Researcher: The target's only cysteine sits in a loop at the binding site, just before a proline in a helix. The target is a bacterial MIP18 family-like domain-containing protein, with this sequence: MDLKDKVIERLKTVIDAETGMDVISMRLIKDLMITNESKVSFKFRPSSSVCPLVFPLAFKIQKAVKEIEEVKELKMVVTDHQMSEELNNLLRAD

The binder is a nanobody, numbered sequentially along its chain, and it starts as: DVQLVESGGGSVQAGGSLRLSCAASGRLFEDYLNAWFRQAPGKEREFVVAIVTRVGVPSYADSVKGRFTISVDNAKDTVYLQMNSLKPEDTAVYYCAAFLRDRERGQYYFYWGLGTQVTVSS

This is the structural model for those sequences.
């Protein structure tokens, strides 16, 4: 199983608390790319542009991907949310 | 552990006002976000307002803009929701919520309150 498949399978375990569906089935992960078999990048587009539950969900997504042993670097950008700038700052600082 | 408890709910006629309070206990962490949600019978829980504590600018759902105001009293570890010009459609159980960082573990947690009933009669 290559790294892209591992990231997708891991993200299928991340459940949006409001819908009960995983983030892959909801199509919240956009532009997933793997570089050098170790660098992961993607956009996270929440289903709501206003709901603050994007905060805990974004951190669950980040944690799930970072726990994959082969992942050496993760660039995740939250888009299309009124608080995305604040959330992206929190994600980068951590 | 953190516990959030709402108070200030009750019954009011349309056009009236209520002020909800949300008190936190057991706090050993940083506040990042405070929010209010509501759930009417038979409906899904919906977002009302959130404030990123360090930025201090609230974001409201369109249905409550201009009528509801969130505020935070850090000295009392209490969040308020001032609800003016209430409508029957505002009838719901109101929940406070908080996204907090545990300073010792460096992890983020999302907490829900127990809920308080607001009933607006025509």
């Amino acid at each position: 199983m290559d790294l892209k498949d591992k990231v997708i399978e891991r993200l299928k375990t991340v459940i949006d608390a409001e819908t009960g569906m995983d983030v892959i089935s909801m199509r919240l992960i956009k532009d997933l790319m793997i570089t050098n078999e170790s660098k992961v990048s993607f956009k996270f587009r929440p289903s709501s542009s206003v709901c603050p539950l994007v905060f805990p969900l974004a951190f669950k997504i980040q944690k799930a991907v970072k726990e994959i042993e082969e992942v050496k670097e993760l660039k995740m950008v939250v888009t299309d949310h009124q608080m995305s700038e604040e959330l992206n700052n929190l994600l980068r600082a951590d | 552990d953190v516990q959030l408890v709402e108070s200030g709910g009750g019954s009011v006629q349309a056009g009236g006002s209520l002020r909800l309070s949300c008190a936190a206990s057991g706090r050993l962490f940083e506040d990042y976000l405070n929010a209010w949600f509501r759930q009417a019978p038979g409906k899904e829980r919906e977002f009302v307002v959130a404030i990123v504590t360090r930025v201090g600018v609230p974001s409201y759902a369109d249905s409550v803009k201009g009528r509801f105001t969130i505020s935070v009293d850090n000295a009392k570890d209490t969040v308020y929701l001032q609800m003016n010009s209430l409508k029957p459609e505002d009838t719901a159980v109101y929940y406070c919520a908080a996204f907090l960082r545990d300073r010792e573990r460096g992890q983020y947690y999302f907490y829900w309150g127990l809920g308080t009933q607001v009933t607006v009669s025509s």

Modeller: Every structure and binding outcome here is computed, not measured.

Researcher: What does Y32E do in the binder's CDR1?

Modeller: Predicted affinity decreases. Glu32 still touches the target's Leu90, as the tyrosine does, but the binder's Phe47 loses target Val50. A carboxylate is probably a poor neighbour for leucine.

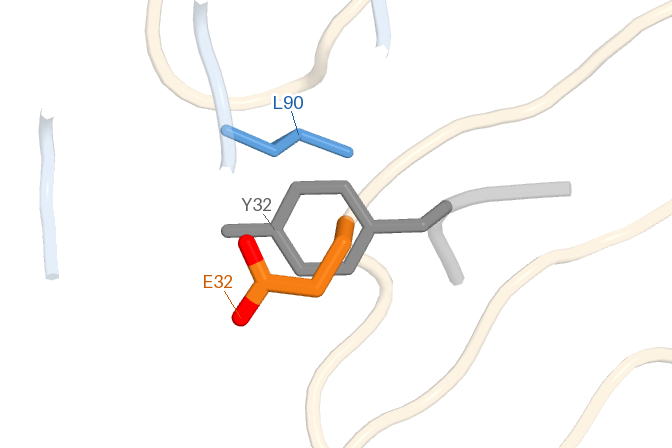
Y32E beside Leu90, with the old side chain gray, the new one orange and target residues blue. Here and below, any dashes link polar atoms that lie close in one sampled model; the text follows the consensus of the predictions, so the two can differ.

Researcher: And F99W, in CDR3?

Modeller: The modelled interface deteriorates sharply. Phe99 lies against the target's helical Phe55, Pro56 and Phe59, while the tryptophan variant cannot be placed reliably. The larger ring may not fit.

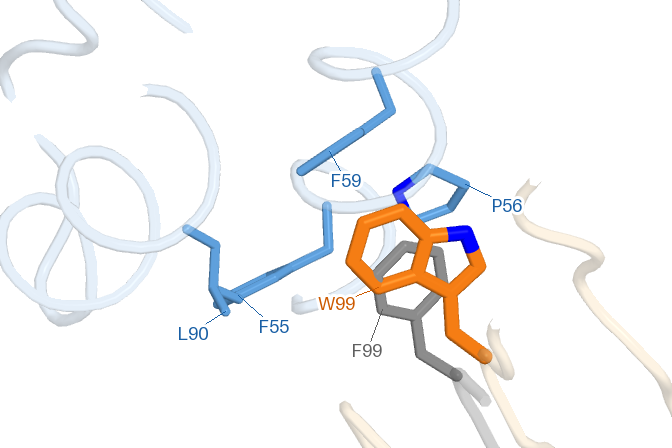
F99W with target Phe55, Pro56, Phe59 and Leu90.

Researcher: What about L33F, in CDR1?

Modeller: It is predicted to be deleterious. Both side chains meet the target's Pro52 and Phe55, so the contacts don't explain it. Leucine's shape may simply fit better.

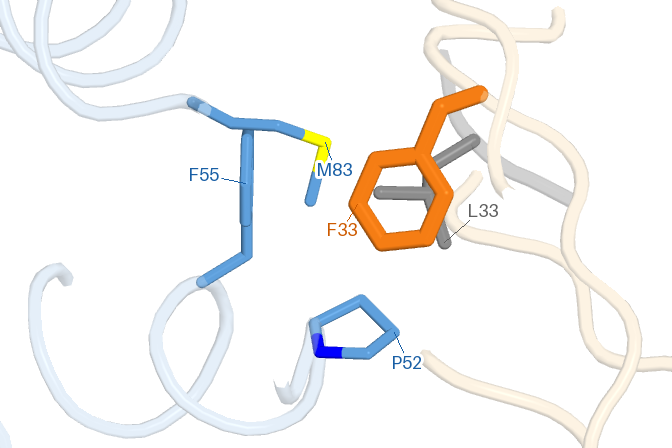
L33F with target Pro52, Phe55 and Met83.

Researcher: Suppose S59Q in CDR2 comes with F110A in CDR3.

Modeller: Predicted affinity decreases. Ser59 only grazes target Gln82, whereas Gln59 reaches Met83. Ala110 gives up the phenylalanine's hold on target Leu53 and Pro56. The binder's Phe99 loses Phe55 and Phe59, although its Tyr32 gains both and its Val52 gains Phe55. Lost hydrophobic cover is a plausible cause, but the mutations aren't separated.

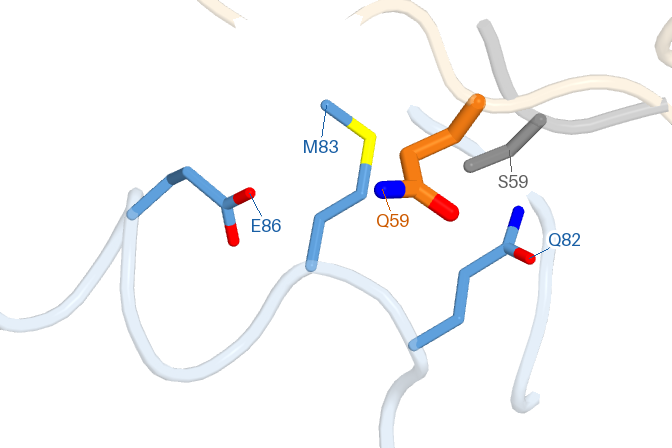
S59Q with target Gln82, Met83 and Glu86.

Researcher: How does L33F fare alongside F99D?

Modeller: The pair is predicted to be strongly deleterious, with no dependable binding arrangement. L33F is already unfavorable alone, and aspartate would add a charge where Phe99 covers nonpolar target residues.

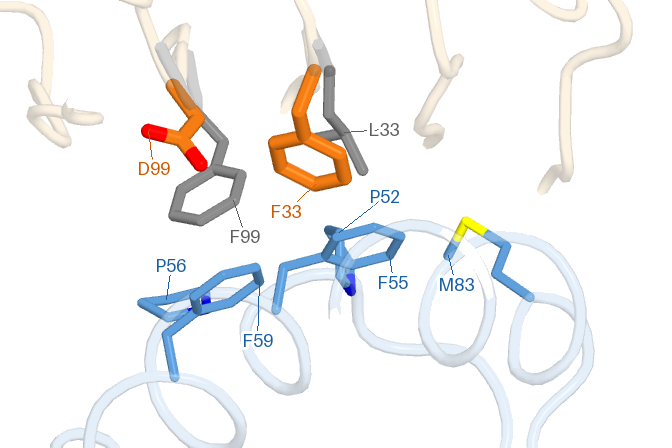
L33F and F99D laid onto the earlier design's pose, with target Pro52, Phe55, Pro56, Phe59 and Met83.

Researcher: And F99S with Y108R, both in CDR3?

Modeller: Predicted affinity decreases steeply, and the binder's placement becomes uncertain. Tyr108 normally contacts the target's Phe59 and Asp94, so this variant removes two rings from around Phe59. Either loss could matter.

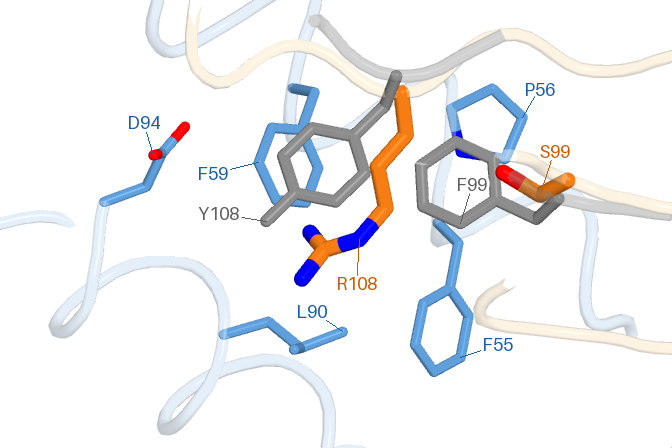
F99S and Y108R laid onto the earlier design's pose, with target Phe55, Pro56, Phe59, Leu90 and Asp94.

Researcher: What happens with L33I and Y108E?

Modeller: The modelled interface deteriorates, and no trustworthy arrangement emerges. Isoleucine branches closer to the backbone than leucine, which could disturb the fit at target Pro52 and Phe55, and glutamate might repel Asp94.

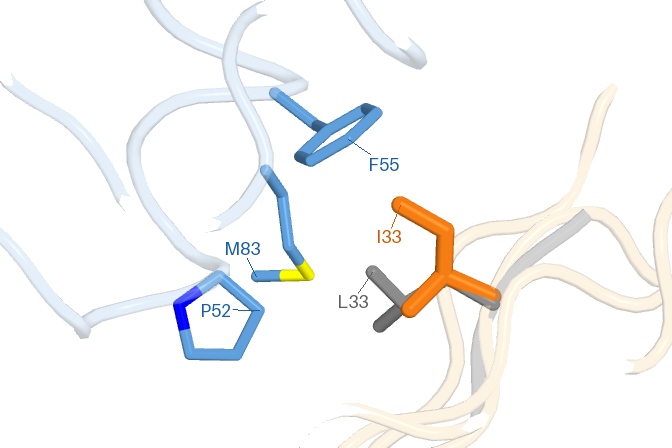
L33I with target Pro52, Phe55 and Met83.

Researcher: What does V55S do in CDR2?

Modeller: Predicted affinity increases, so this variant becomes the running best. Val55 presses against the target's Glu86, while serine only brushes it. A small polar group probably suits that acidic neighbour better.

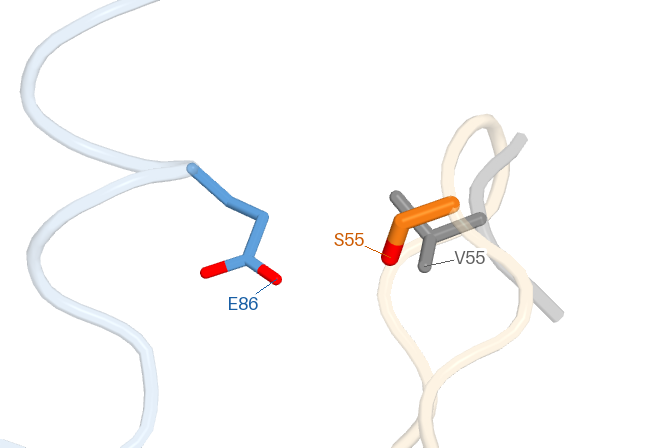
V55S beside target Glu86.

Researcher: With Ser55 carried forward, what about L33S?

Modeller: It is predicted to be highly deleterious, leaving the complex unresolved. Serine is presumably too small and polar to replace leucine against target Pro52 and Phe55.

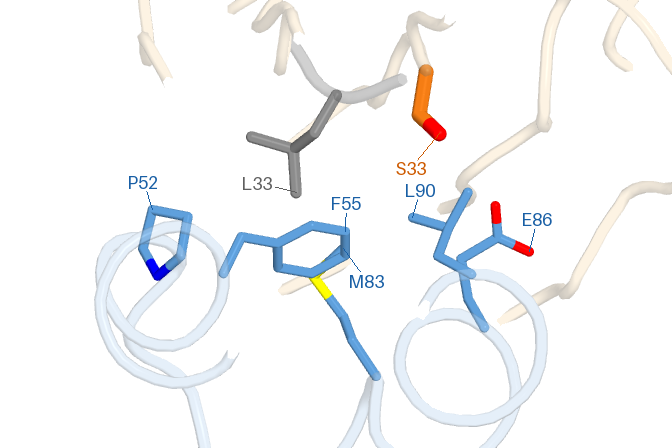
L33S with target Pro52, Phe55, Met83, Glu86 and Leu90.

Researcher: And L33I paired with Y108R?

Modeller: The modelled interface deteriorates greatly, with no reliable placement. In the running best, Tyr108 rests on target Phe59 and hydrogen-bonds to Asp94. Arginine could in principle pair with that aspartate, but nothing here supports it, and L33I may share the blame.

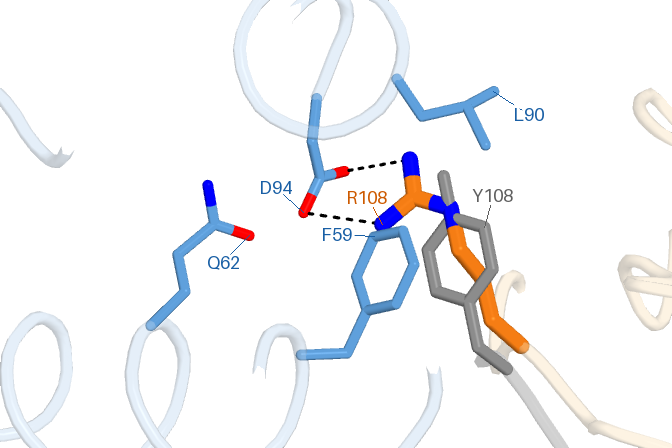
Y108R with target Phe59, Gln62, Leu90 and Asp94.

Researcher: How about Y108H?

Modeller: It is predicted to be beneficial and joins the running best. Histidine keeps both the Phe59 contact and the Asp94 hydrogen bond, and the binder's Tyr32 now bonds to Asp94 too. The smaller ring may make room for that.

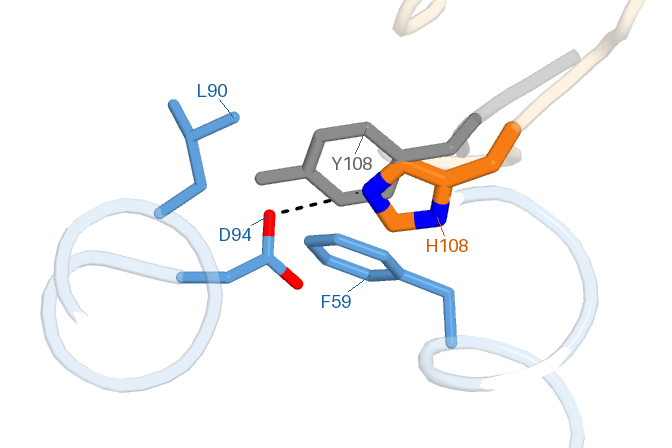
Y108H with target Phe59, Leu90 and Asp94.

Researcher: What do A50I and S59K do together in CDR2?

Modeller: Predicted affinity decreases. Position 50 still meets target Pro52 and Met83, and position 59 still meets Gln82 and Met83. The binder's Val52 gains Met83 and Leu90, but its Phe37 loses Cys51, and its Gln107 loses a hydrogen bond to Lys63. The added bulk may shift the binder.

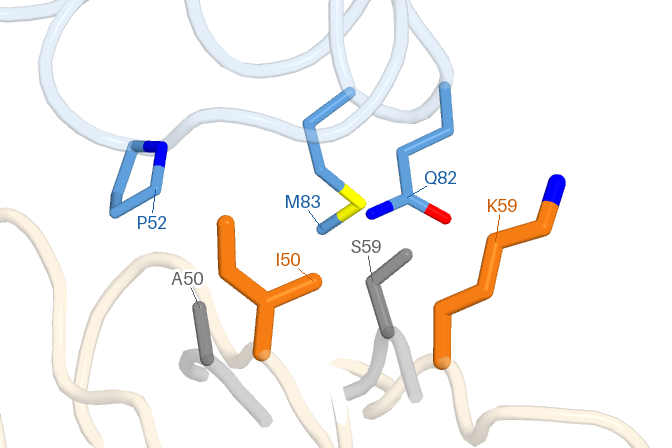
A50I and S59K with target Pro52, Gln82 and Met83.

Researcher: And L33D with Q107R, in CDR1 and CDR3?

Modeller: Predicted affinity decreases drastically, and no credible complex forms. Aspartate would bring charge against target Pro52 and Phe55, while arginine would replace Lys63's hydrogen-bond partner with a like charge. Both are plausible causes.

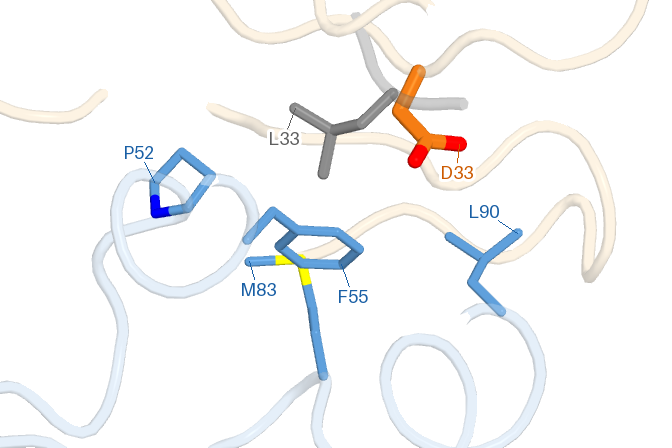
L33D laid onto the earlier design's pose, with target Pro52, Phe55, Met83 and Leu90.

Researcher: What about F110L?

Modeller: It is predicted to be neutral, so Phe110 stays. Leucine reaches target Leu53 and Pro56 only lightly, which suggests that an aromatic ring is not essential here.

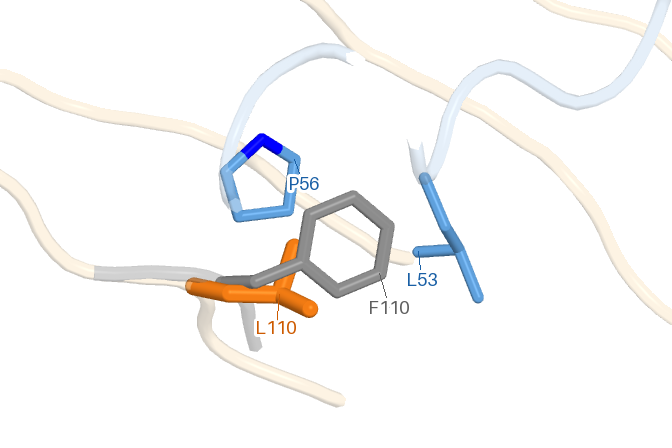
F110L with target Leu53 and Pro56.

Researcher: And F110S?

Modeller: The modelled interface deteriorates severely. Serine makes no lasting contact with the target. The binder's Phe37 also loses Cys51, its Phe99 loses Phe59, and its Tyr32 loses the Asp94 bond, though its Arg101 gains Phe59. Hydrophobic bulk at 110 seems to steady the surrounding contacts.

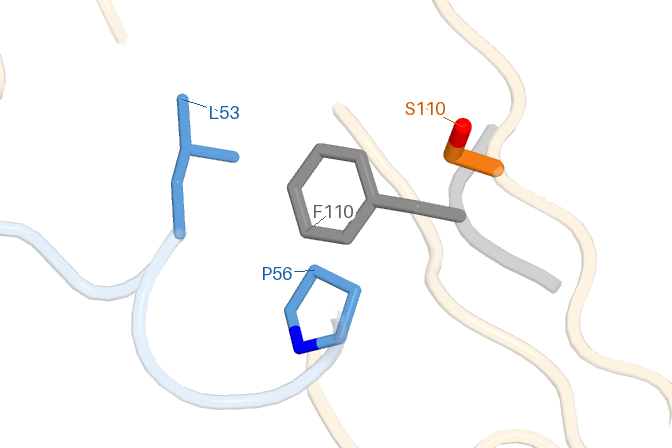
F110S with target Leu53 and Pro56.

Researcher: How do F99L and F110I fare together?

Modeller: They are predicted to be very deleterious. Leu99 keeps the phenylalanine's three partners, but Ile110 holds only target Leu53. The binder's Ser59 loses Gln82, His108 loses its bond to Asp94, and Gln107 touches Lys63 without hydrogen bonding. Being hydrophobic is apparently not enough, though neither mutation can be singled out.

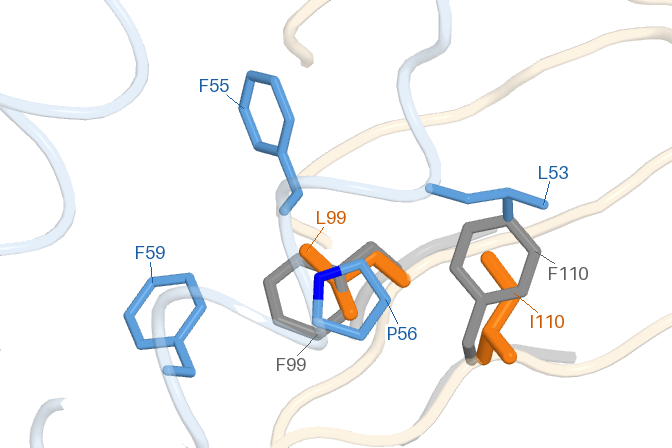
F99L and F110I with target Leu53, Phe55, Pro56 and Phe59.

Researcher: What about L28G and Y32L, both in CDR1?

Modeller: Predicted affinity increases, and both enter the running best. Position 28 has no stable target contact either way. Leu32 keeps target Leu90 but drops the tyrosine's Phe59 contact and Asp94 bond, and His108 loses its Asp94 bond too. These losses don't explain the gain. Leucine may suit Leu90, or glycine may relax the loop.

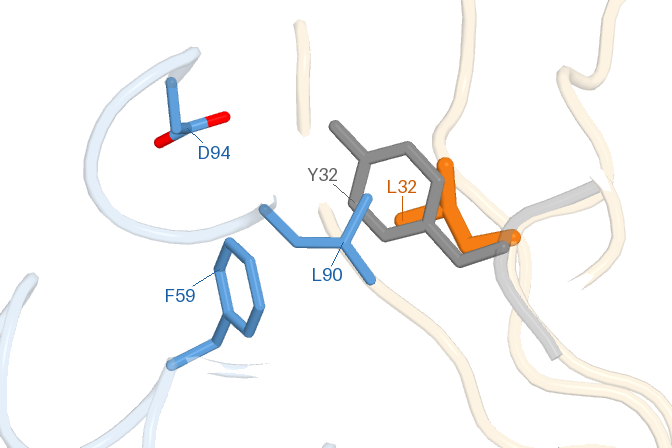
Y32L with target Phe59, Leu90 and Asp94.

Researcher: What does F110L do in this background?

Modeller: Predicted affinity is essentially unchanged, and Phe110 is retained. Leucine again skims target Leu53 and Pro56, where phenylalanine makes fuller contact.

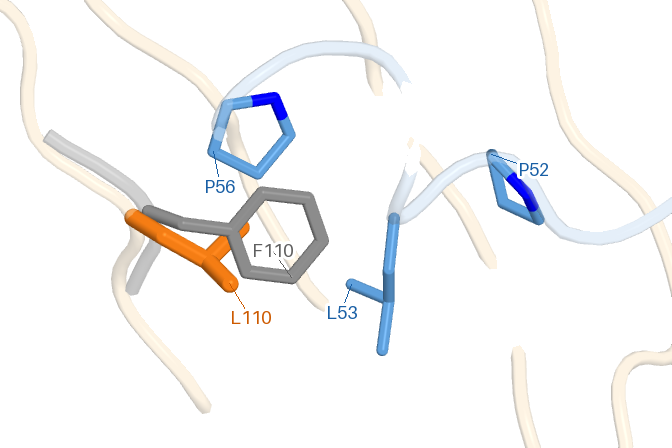
F110L with target Pro52, Leu53 and Pro56.

Researcher: Which design is best overall?

Modeller: The one carrying L28G, Y32L, V55S and Y108H. Its interface is modelled with confidence, and its predicted affinity is far above that of the start. Its sequence is: DVQLVESGGGSVQAGGSLRLSCAASGRGFEDLLNAWFRQAPGKEREFVVAIVTRSGVPSYADSVKGRFTISVDNAKDTVYLQMNSLKPEDTAVYYCAAFLRDRERGQHYFYWGLGTQVTVSS

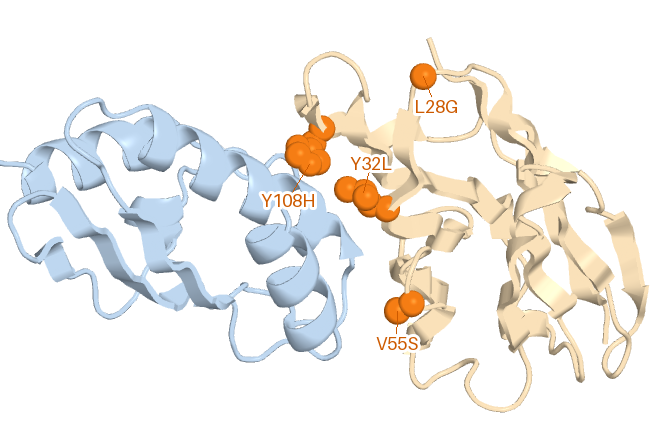
The final complex, with the target pale blue, the binder pale orange and side chains that differ from the start as orange spheres.

Researcher: So what does this target want from a binder?

Modeller: The predictions favor closely fitted hydrophobic cover from target Val50 to Phe59. Binder Leu33 sits on Pro52 and Phe55, and Phe99 on Phe55, Pro56 and Phe59. Every variant replacing either fares worse, though many carry a second mutation. Position 110 suits phenylalanine or leucine against Leu53 and Pro56. Framework Phe37, Phe47 and Trp112 cover the stretch from Val50 to Leu53, although none is varied.

Around that core, the predictions favor serine at binder position 55 near Glu86, histidine at 108 on Phe59 and, together with Gly28, leucine at 32 on Leu90. In the final model, the binder's Ser59 hydrogen-bonds to Gln82, its Gln107 does so to Lys63, and its Arg101 forms a salt bridge with Asp94. The predictions argue against larger rings at 33 or 99, serine at 33 or 110, charges facing the nonpolar patch, and enlarging 50 and 59 together.